Editing a nanobody against a DUF721 protein from Inhella

Our target is a DUF721 domain-containing protein from Inhella, possibly just one domain of it. Its sequence is: MSGPRYLHRPLRPTVPAAVPVSQALQAHAGLVHLTQMAQAAQARLTTVKKGLPVSMHGSLVAGAVDEEGWTLLVTSAAAAAKLRQFQPQLQALLQARFGPGLLRIKRTV

Our starting binder is a nanobody: EVQLVESGGGLVQAGESLRLSCAASGSIANAQYIGWYRQPPGKQREGVAAIDKDGKPSYAESVKGRFAISKANAKNTVYLQMNSLRPEDTAVYYCKVILDDDRYWGQGTQVTVSS

Backbone model:
């Protein structure tokens, strides 16, 4: 058990071994990172929906946000084809809010 | 295969300008993406400016109005004009090109802005 934080209760044989502080910090950092990625993906999806008819909103799933831009996942081939016609306007909306990047449109399955 | 070499970095005072160049060893006329990125000390690399396949530029909010990206296809070179530089612009600047779905990076050039 490293660091100044000690449990008041003594460690017992049935208590799981203490996790090293560095391992616990890595696990917490991983959870924070995942949450930030999910929030970023949702913000991009929300912005994309502003540029689309409501009828198209249900076929969209937030995809990855990375250094090159944004992925929008689409649940059907018909929706993907229609969405590609909006790609320039949607990319411009995302760029106006989030800076440089490409909008990639991919099917889920 | 395309190689990218950045140049034009250096030490400047706040408020001054620099022009970065990214020379490509082959044609970038049909690039799907051309971008400048920067990595500030102790921070993650972030996008600064980009040109899409239609030649339309886009910028990070922190640099809009101060930076301008361009390309000269005849010279196979990408530029980043950086005006009104601030200490927070201090970073290693990298160029990136996507051509035929392959990604190419430069090695980076250091920009340091002192107050």
């Amino acid at each position: 058990m490293s660091g100044p934080r000690y449990l008041h209760r003594p460690l017992r044989p049935t208590v799981p071994a203490a996790v090293p502080v560095s391992q616990a910090l890595q696990a917490h950092a991983g959870l924070v990172h995942l949450t930030q990625m999910a929030q970023a993906a949702q913000a991009r999806l929300t912005t994309v929906k502003k540029g689309l008819p409501v009828s198209m909103h249900g076929s969209l799933v937030a995809g990855a946000v990375d250094e090159e831009g944004w992925t929008l996942l689409v649940t059907s081939a018909a929706a993907a084809a229609k969405l590609r016609q909006f790609q320039p306007q949607l990319q411009a909306l995302l760029q106006a809010r989030f800076g440089p990047g490409l909008l990639r449109i991919k099917r889920t399955v | 295969e395309v190689q990218l070499v950045e140049s034009g970095g250096g030490l400047v005072q706040a408020g001054e300008s620099l022009r970065l160049s990214c020379a490509a060893s082959g044609s970038i006329a049909n690039a799907q993406y051309i971008g400048w990125y920067r990595q500030p000390p102790g921070k993650q690399r972030e996008g600064v400016a980009a040109i899409d396949k239609d030649g339309k530029p886009s910028y990070a909010e922190s640099v809009k109005g101060r930076f301008a990206i361009s390309k000269a296809n005849a010279k196979n070179t990408v530029y980043l004009q950086m005006n009104s530089l601030r200490p927070e612009d201090t970073a290693v600047y990298y160029c990136k090109v996507i051509l035929d779905d392959d990604r190419y990076w430069g090695q980076g050039t250091q920009v340091t802005v002192s107050s």

Numbering runs sequentially along each chain, without an antibody scheme. Every structure and binding effect here is computed rather than measured, and could be mistaken.

The site on the target combines helical residues P88, Q91, A92, Q95 and A96, the strand residue L102, and loop residues E67, E68, G99 and P100. At the outset, the nanobody's Y37 and R45 meet target E67, while its K96, I98 and R103 gather around target E68. Its D52 hydrogen-bonds to target Q91, and its K64 to the backbone of target A96. Each round edits the running best and is judged against it.

Round 1. We begin with Y33L in CDR1 and Y59N in CDR2, and predicted binding is weaker. Y33 rests against target L102, and Y59 grazes target G99 and P100. With both rings gone, the model cannot place the binder reliably. Either edit could be responsible, and we keep the starting design.

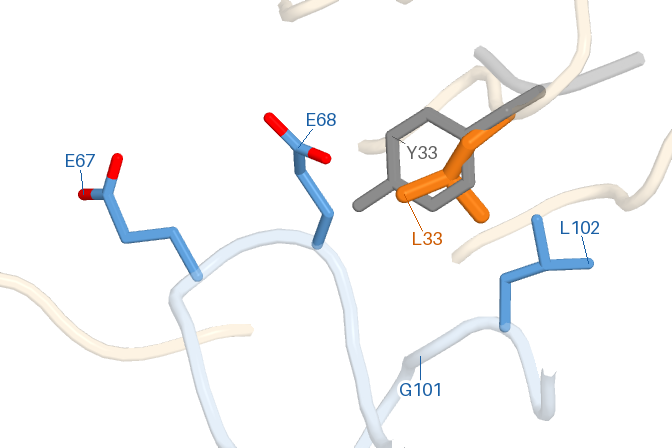
Y33L near target E67, E68, G101 and L102, with the old side chain in gray, the new one in orange and target residues in blue. Here and below, any dashes link polar atoms that lie close in one sampled model; a bond that most other predictions lack is treated as absent in the text.

Round 2. Y33W, on its own, is predicted to bind far better. Where tyrosine meets target L102, tryptophan spreads across P100, G101 and L102. Its broader ring plausibly covers more of this nonpolar patch, although binder Y37 loses its hydrogen bond to the backbone of target E67. This becomes the running best.

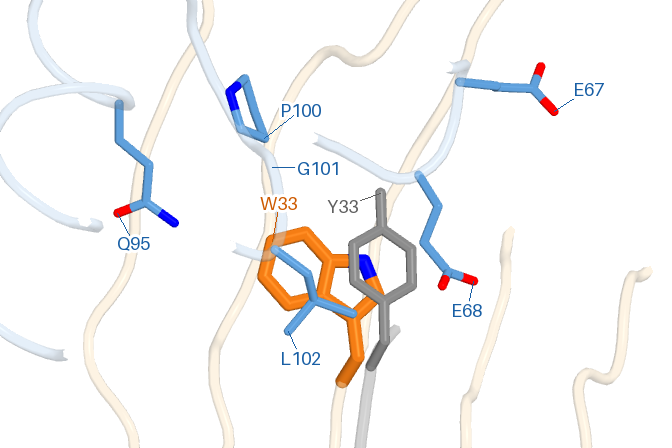
Y33W beside target Q95, P100, G101 and L102.

Round 3. S58D in CDR2 and R103F in CDR3 together rank far lower. S58 lies against target Q95, and R103 forms a salt bridge with target E68, which phenylalanine cannot do. The variant has no dependable placement, so we cannot divide the blame, and we discard both edits.

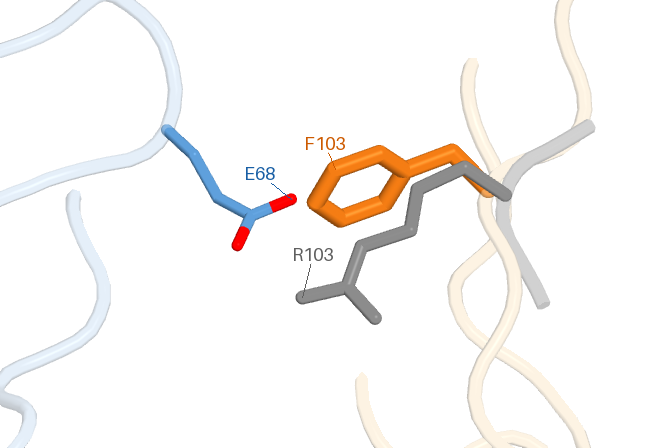
R103F near target E68, with the variant laid onto the earlier design's pose.

Round 4. With W33M in CDR1, D54S and K56N in CDR2, and D102L in CDR3, predicted affinity increases. Methionine retains only the contact with target L102. K56 merely brushes target A92, whereas N56 hydrogen-bonds to target Q95. Binder D52 bonds to target Q91 and Q95, and Y37 regains its backbone bond. Binder positions 54 and 102 make no lasting contact, before or after. Better polar pairing may explain the gain, but no edit is isolated. We carry all four forward.

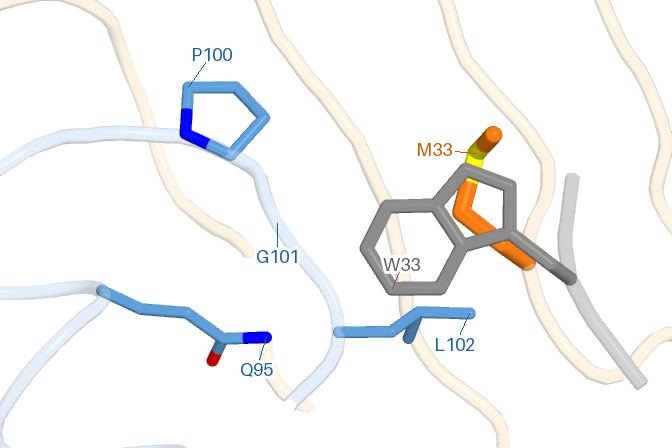
W33M beside target Q95, P100, G101 and L102.

Round 5. The calculation disfavors D52Y in CDR2 with K96V in CDR3. Tyrosine gives up aspartate's bonds to target Q91 and Q95, instead leaning on Q95 and L102 and bonding to the G101 backbone. Valine loses lysine's salt bridge to target E68. Binder Y37 and I98 gain nonpolar contacts, while W105 leaves target E67. The new packing apparently fails to repay the lost pairings, so the running best stands.

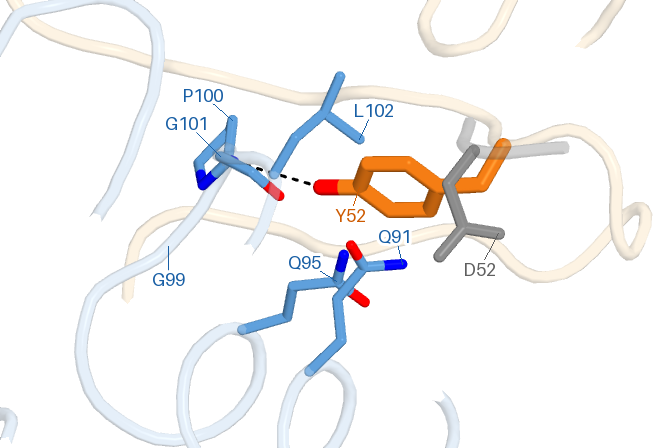
D52Y among target Q91, Q95, G99, P100, G101 and L102.

Round 6. N56H in CDR2 plus I98L in CDR3 is predicted to bind worse. Histidine only skims target Q95, and binder D52 loses its bond there too. Leucine grazes target E68 and L102, where isoleucine sits snugly against E68. Contact with target P100 passes from binder A50 to S58. Shape may matter even in such modest swaps, and we keep neither.

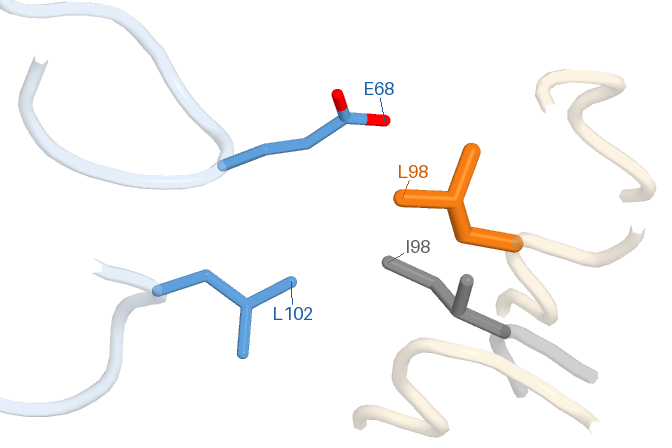
I98L near target E68 and L102.

Round 7. For D52P and Y59L, both in CDR2, predicted binding is much weaker. Proline cannot reproduce aspartate's hydrogen bonds to target Q91 and Q95, and leucine replaces the ring bordering target G99 and P100. No credible complex emerges to separate these effects, and we drop the pair.

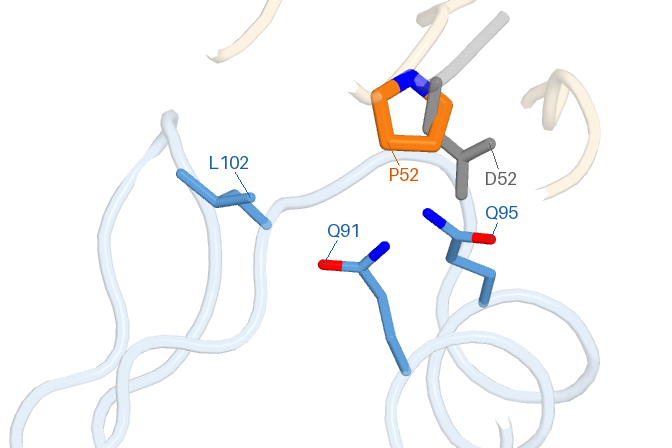
D52P near target Q91, Q95 and L102.

Round 8. M33L in CDR1 leaves predicted affinity essentially unchanged. Leucine, like methionine, nestles against target L102, so either greasy side chain seems to serve. That casts some suspicion on Y59N in round 1, though the background differs. We stay with methionine.

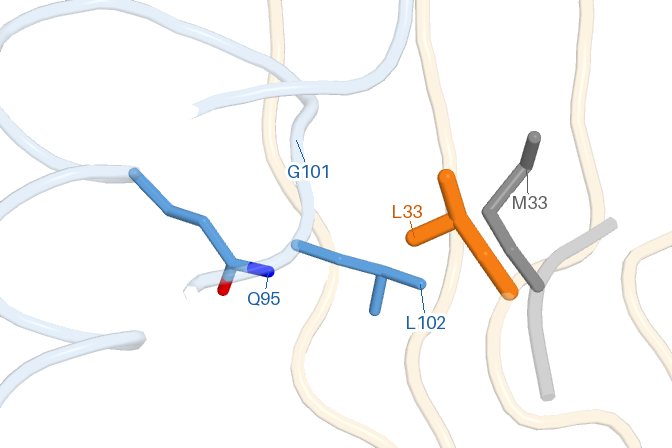
M33L beside target Q95, G101 and L102.

Round 9. Q32E in CDR1, with K53S, S54D and N56K in CDR2, is strongly disfavored by the calculation. Lysine 56 returns to brushing target A92, and target Q95 loses its bonds to binder positions 56 and 52. Position 32 stays peripheral, 53 and 54 stay out of contact, and binder R103 comes close to the like-charged target R104. Lost bonds and repulsion could both contribute, and we keep none of these edits.

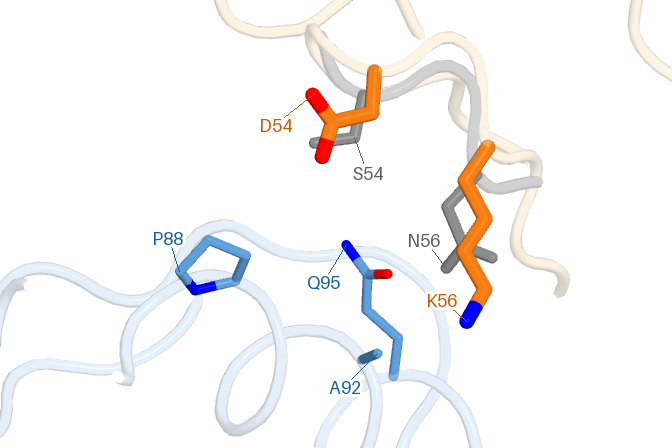
N56K and S54D near target P88, A92 and Q95.

Round 10. We combine N56K and S58D in CDR2 with K96D and I98V in CDR3, and predicted affinity decreases sharply. The original residues engage target Q95 and E68, while the variant finds no trustworthy pose. K96D turns a salt-bridge partner of E68 into a like charge, one plausible cause among several. The running best stays.

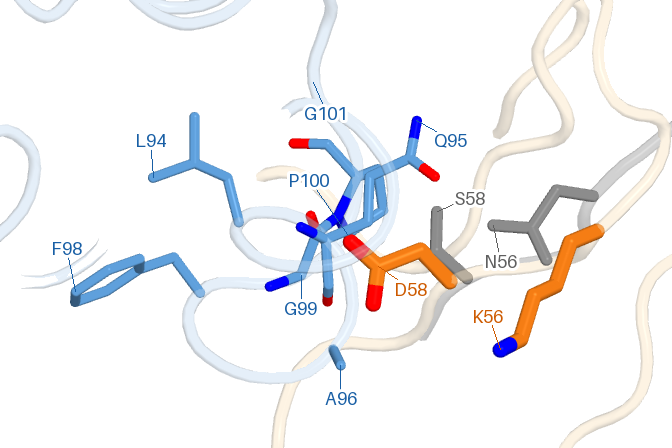
S58D and N56K near target Q95, A96 and P100, with the variant laid onto the earlier design's pose.

Round 11. S58H in CDR2 with I98K in CDR3 ranks much lower. The small serine sits against target Q95 and the isoleucine against target E68. Lysine might seem a natural partner for that glutamate, but the model cannot settle on a complex, perhaps through crowding at 58 or lost packing at 98. Neither edit is retained.

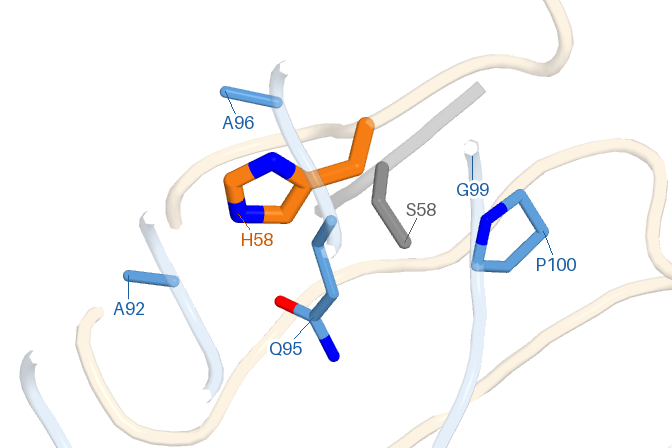
S58H near target A92, Q95, A96, G99 and P100.

Round 12. N30S in CDR1, N56K and P57I in CDR2, and D100N in CDR3 give far weaker predicted binding. Of the replaced residues, only N56 holds a steady contact, its bond to target Q95. That makes N56K the natural suspect, but the pose is too uncertain to confirm it. We set these edits aside.

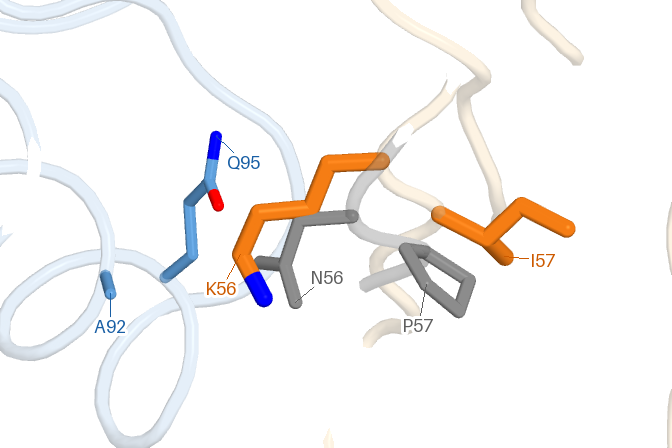
N56K and P57I near target A92 and Q95.

Round 13. D52T alone, in CDR2, is predicted to bind worse. Threonine only brushes target Q91, Q95 and L102, and its hydroxyl does not take over the carboxylate's hydrogen bonds. Binder Y37 also loses its bond to target E67, and R103 its packing against target E68. Aspartate stays.

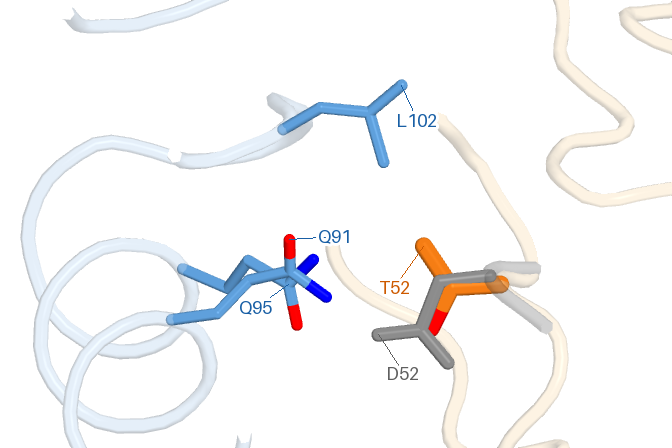
D52T beside target Q91, Q95 and L102.

Round 14. With D52N, predicted affinity decreases steeply. Asparagine has nearly aspartate's shape, yet keeps only a faint contact with target Q91. We can infer that the charged carboxylate is the better acceptor for the target's glutamine amides, though the contacts do not clearly explain why asparagine costs so much. We again keep D52.

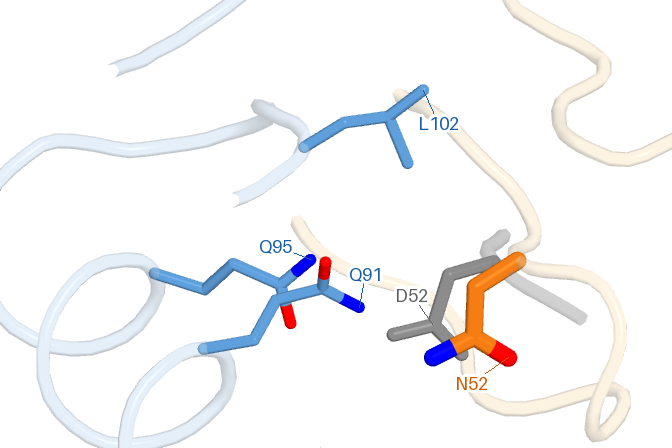
D52N beside target Q91, Q95 and L102.

Round 15. The calculation favors K53A with P57L, both in CDR2. Neither position contacts the target consistently, before or after, and binder Y37 loses its backbone bond to target E67. The contacts do not explain this gain, though a change in loop conformation is conceivable. Both edits enter the running best.

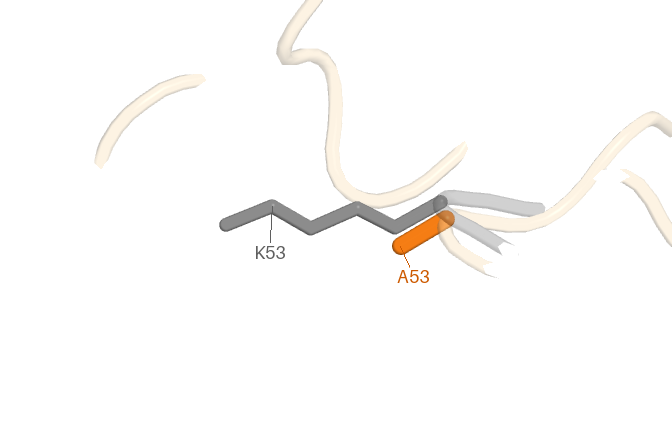
K53A, with no target residue close enough to be drawn.

Round 16. M33K in CDR1, D52E and S54G in CDR2, and I98T in CDR3 rank far lower. A charge replaces the methionine against target L102, the acid bonding to target Q91 and Q95 lengthens, and a polar residue replaces the isoleucine at target E68. S54 only skirts target P88. Without a reliable pose we cannot single out a cause, and we discard the set.

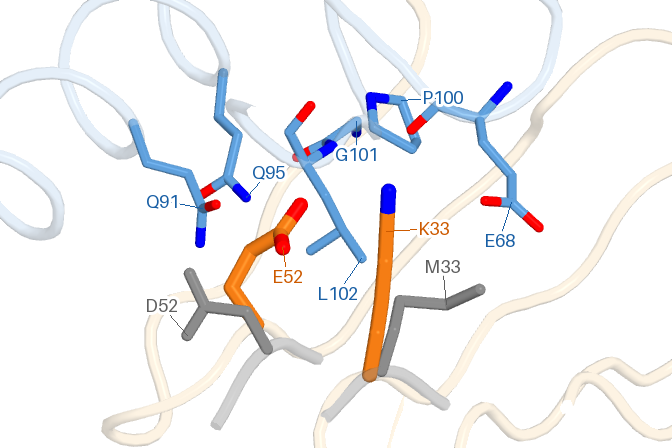
D52E and M33K near target Q91, Q95 and L102, with the variant laid onto the earlier design's pose.

Round 17. D52G and S58D in CDR2, with I98Y and R103W in CDR3, are predicted to bind much worse. Glycine removes the side chain bonding to target Q91 and Q95, and aspartate replaces the serine next to Q95. At target E68, bulky rings replace a packing partner and a salt-bridge partner. The binder's placement becomes uncertain, and nothing is carried forward.

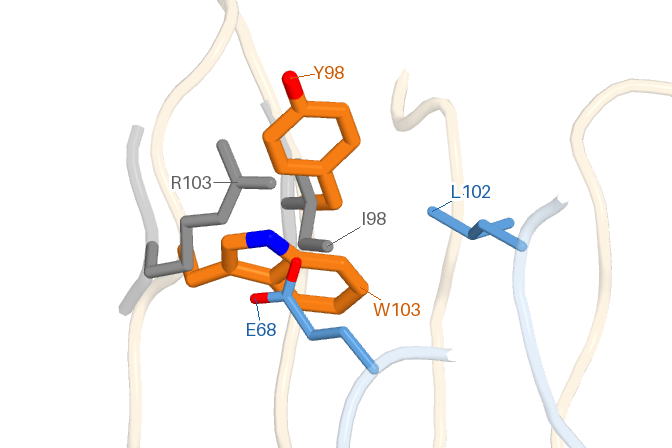
R103W and I98Y near target E68 and L102, with the variant laid onto the earlier design's pose.

Round 18. When M33L in CDR1 joins N56E in CDR2, predicted binding is far weaker. Leucine still meets target L102, but glutamate lies against target A92 instead of bonding to Q95, and binder I98 comes away from target E68. Since M33L was neutral in round 8, N56E is the likelier cause. We keep the running best.

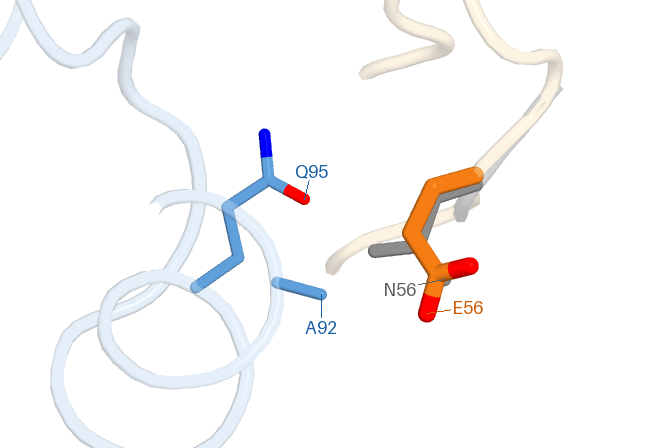
N56E beside target A92 and Q95.

Round 19. N56K with S58T, both in CDR2, is heavily disfavored by the calculation. Both original residues engage target Q95, and the variant cannot be placed with confidence. Lysine failed to bond to Q95 in earlier models, and threonine's extra methyl might crowd it. Neither edit is kept.

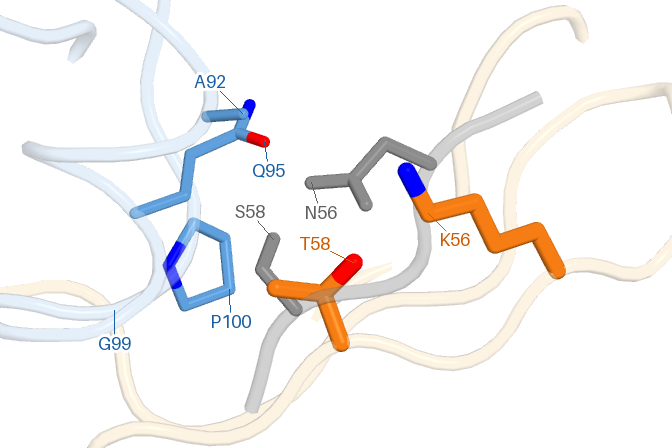
S58T and N56K near target A92, Q95, G99 and P100.

The overall best comes from round 15 and carries Y33M, K53A, D54S, K56N, P57L and D102L. It is predicted to bind far better than the start, with moderate confidence in its interface. Its sequence is: EVQLVESGGGLVQAGESLRLSCAASGSIANAQMIGWYRQPPGKQREGVAAIDASGNLSYAESVKGRFAISKANAKNTVYLQMNSLRPEDTAVYYCKVILDDLRYWGQGTQVTVSS

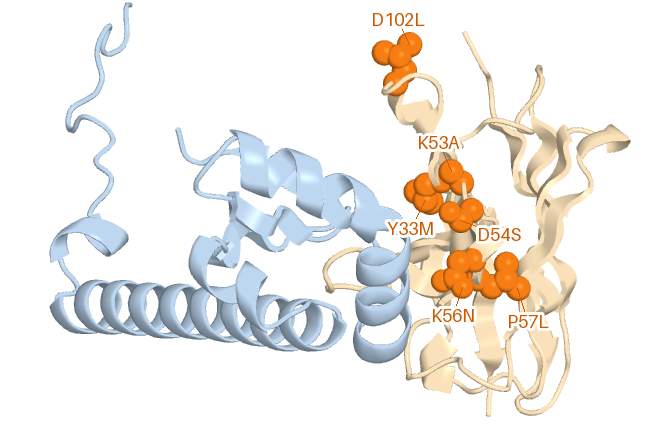
The final complex, with the target pale blue, the binder pale orange and side chains that differ from the start as orange spheres.

So what does this target want? At its Q91 and Q95, the predictions favor short hydrogen-bonding partners: aspartate at binder position 52, supported directly by single edits, and asparagine at 56, with a small serine at 58. Against its L102, they favor a hydrophobic residue at 33, where tryptophan beats tyrosine and leucine matches methionine.

At the target's acidic E67 and E68, the favored design keeps positive charges at binder R45, K96 and R103, with packing from Y37, I98 and W105. Binder A50 rests on target P100, and K64 bonds to the backbone of target A96. Of these binder residues, only K96, I98 and R103 were edited, always alongside other changes.

The predictions advise against replacing binder D52, even with asparagine. More tentatively, they advise against longer side chains at 56, larger ones at 58, replacing Y59 or I98, and removing the positive charges facing target E68.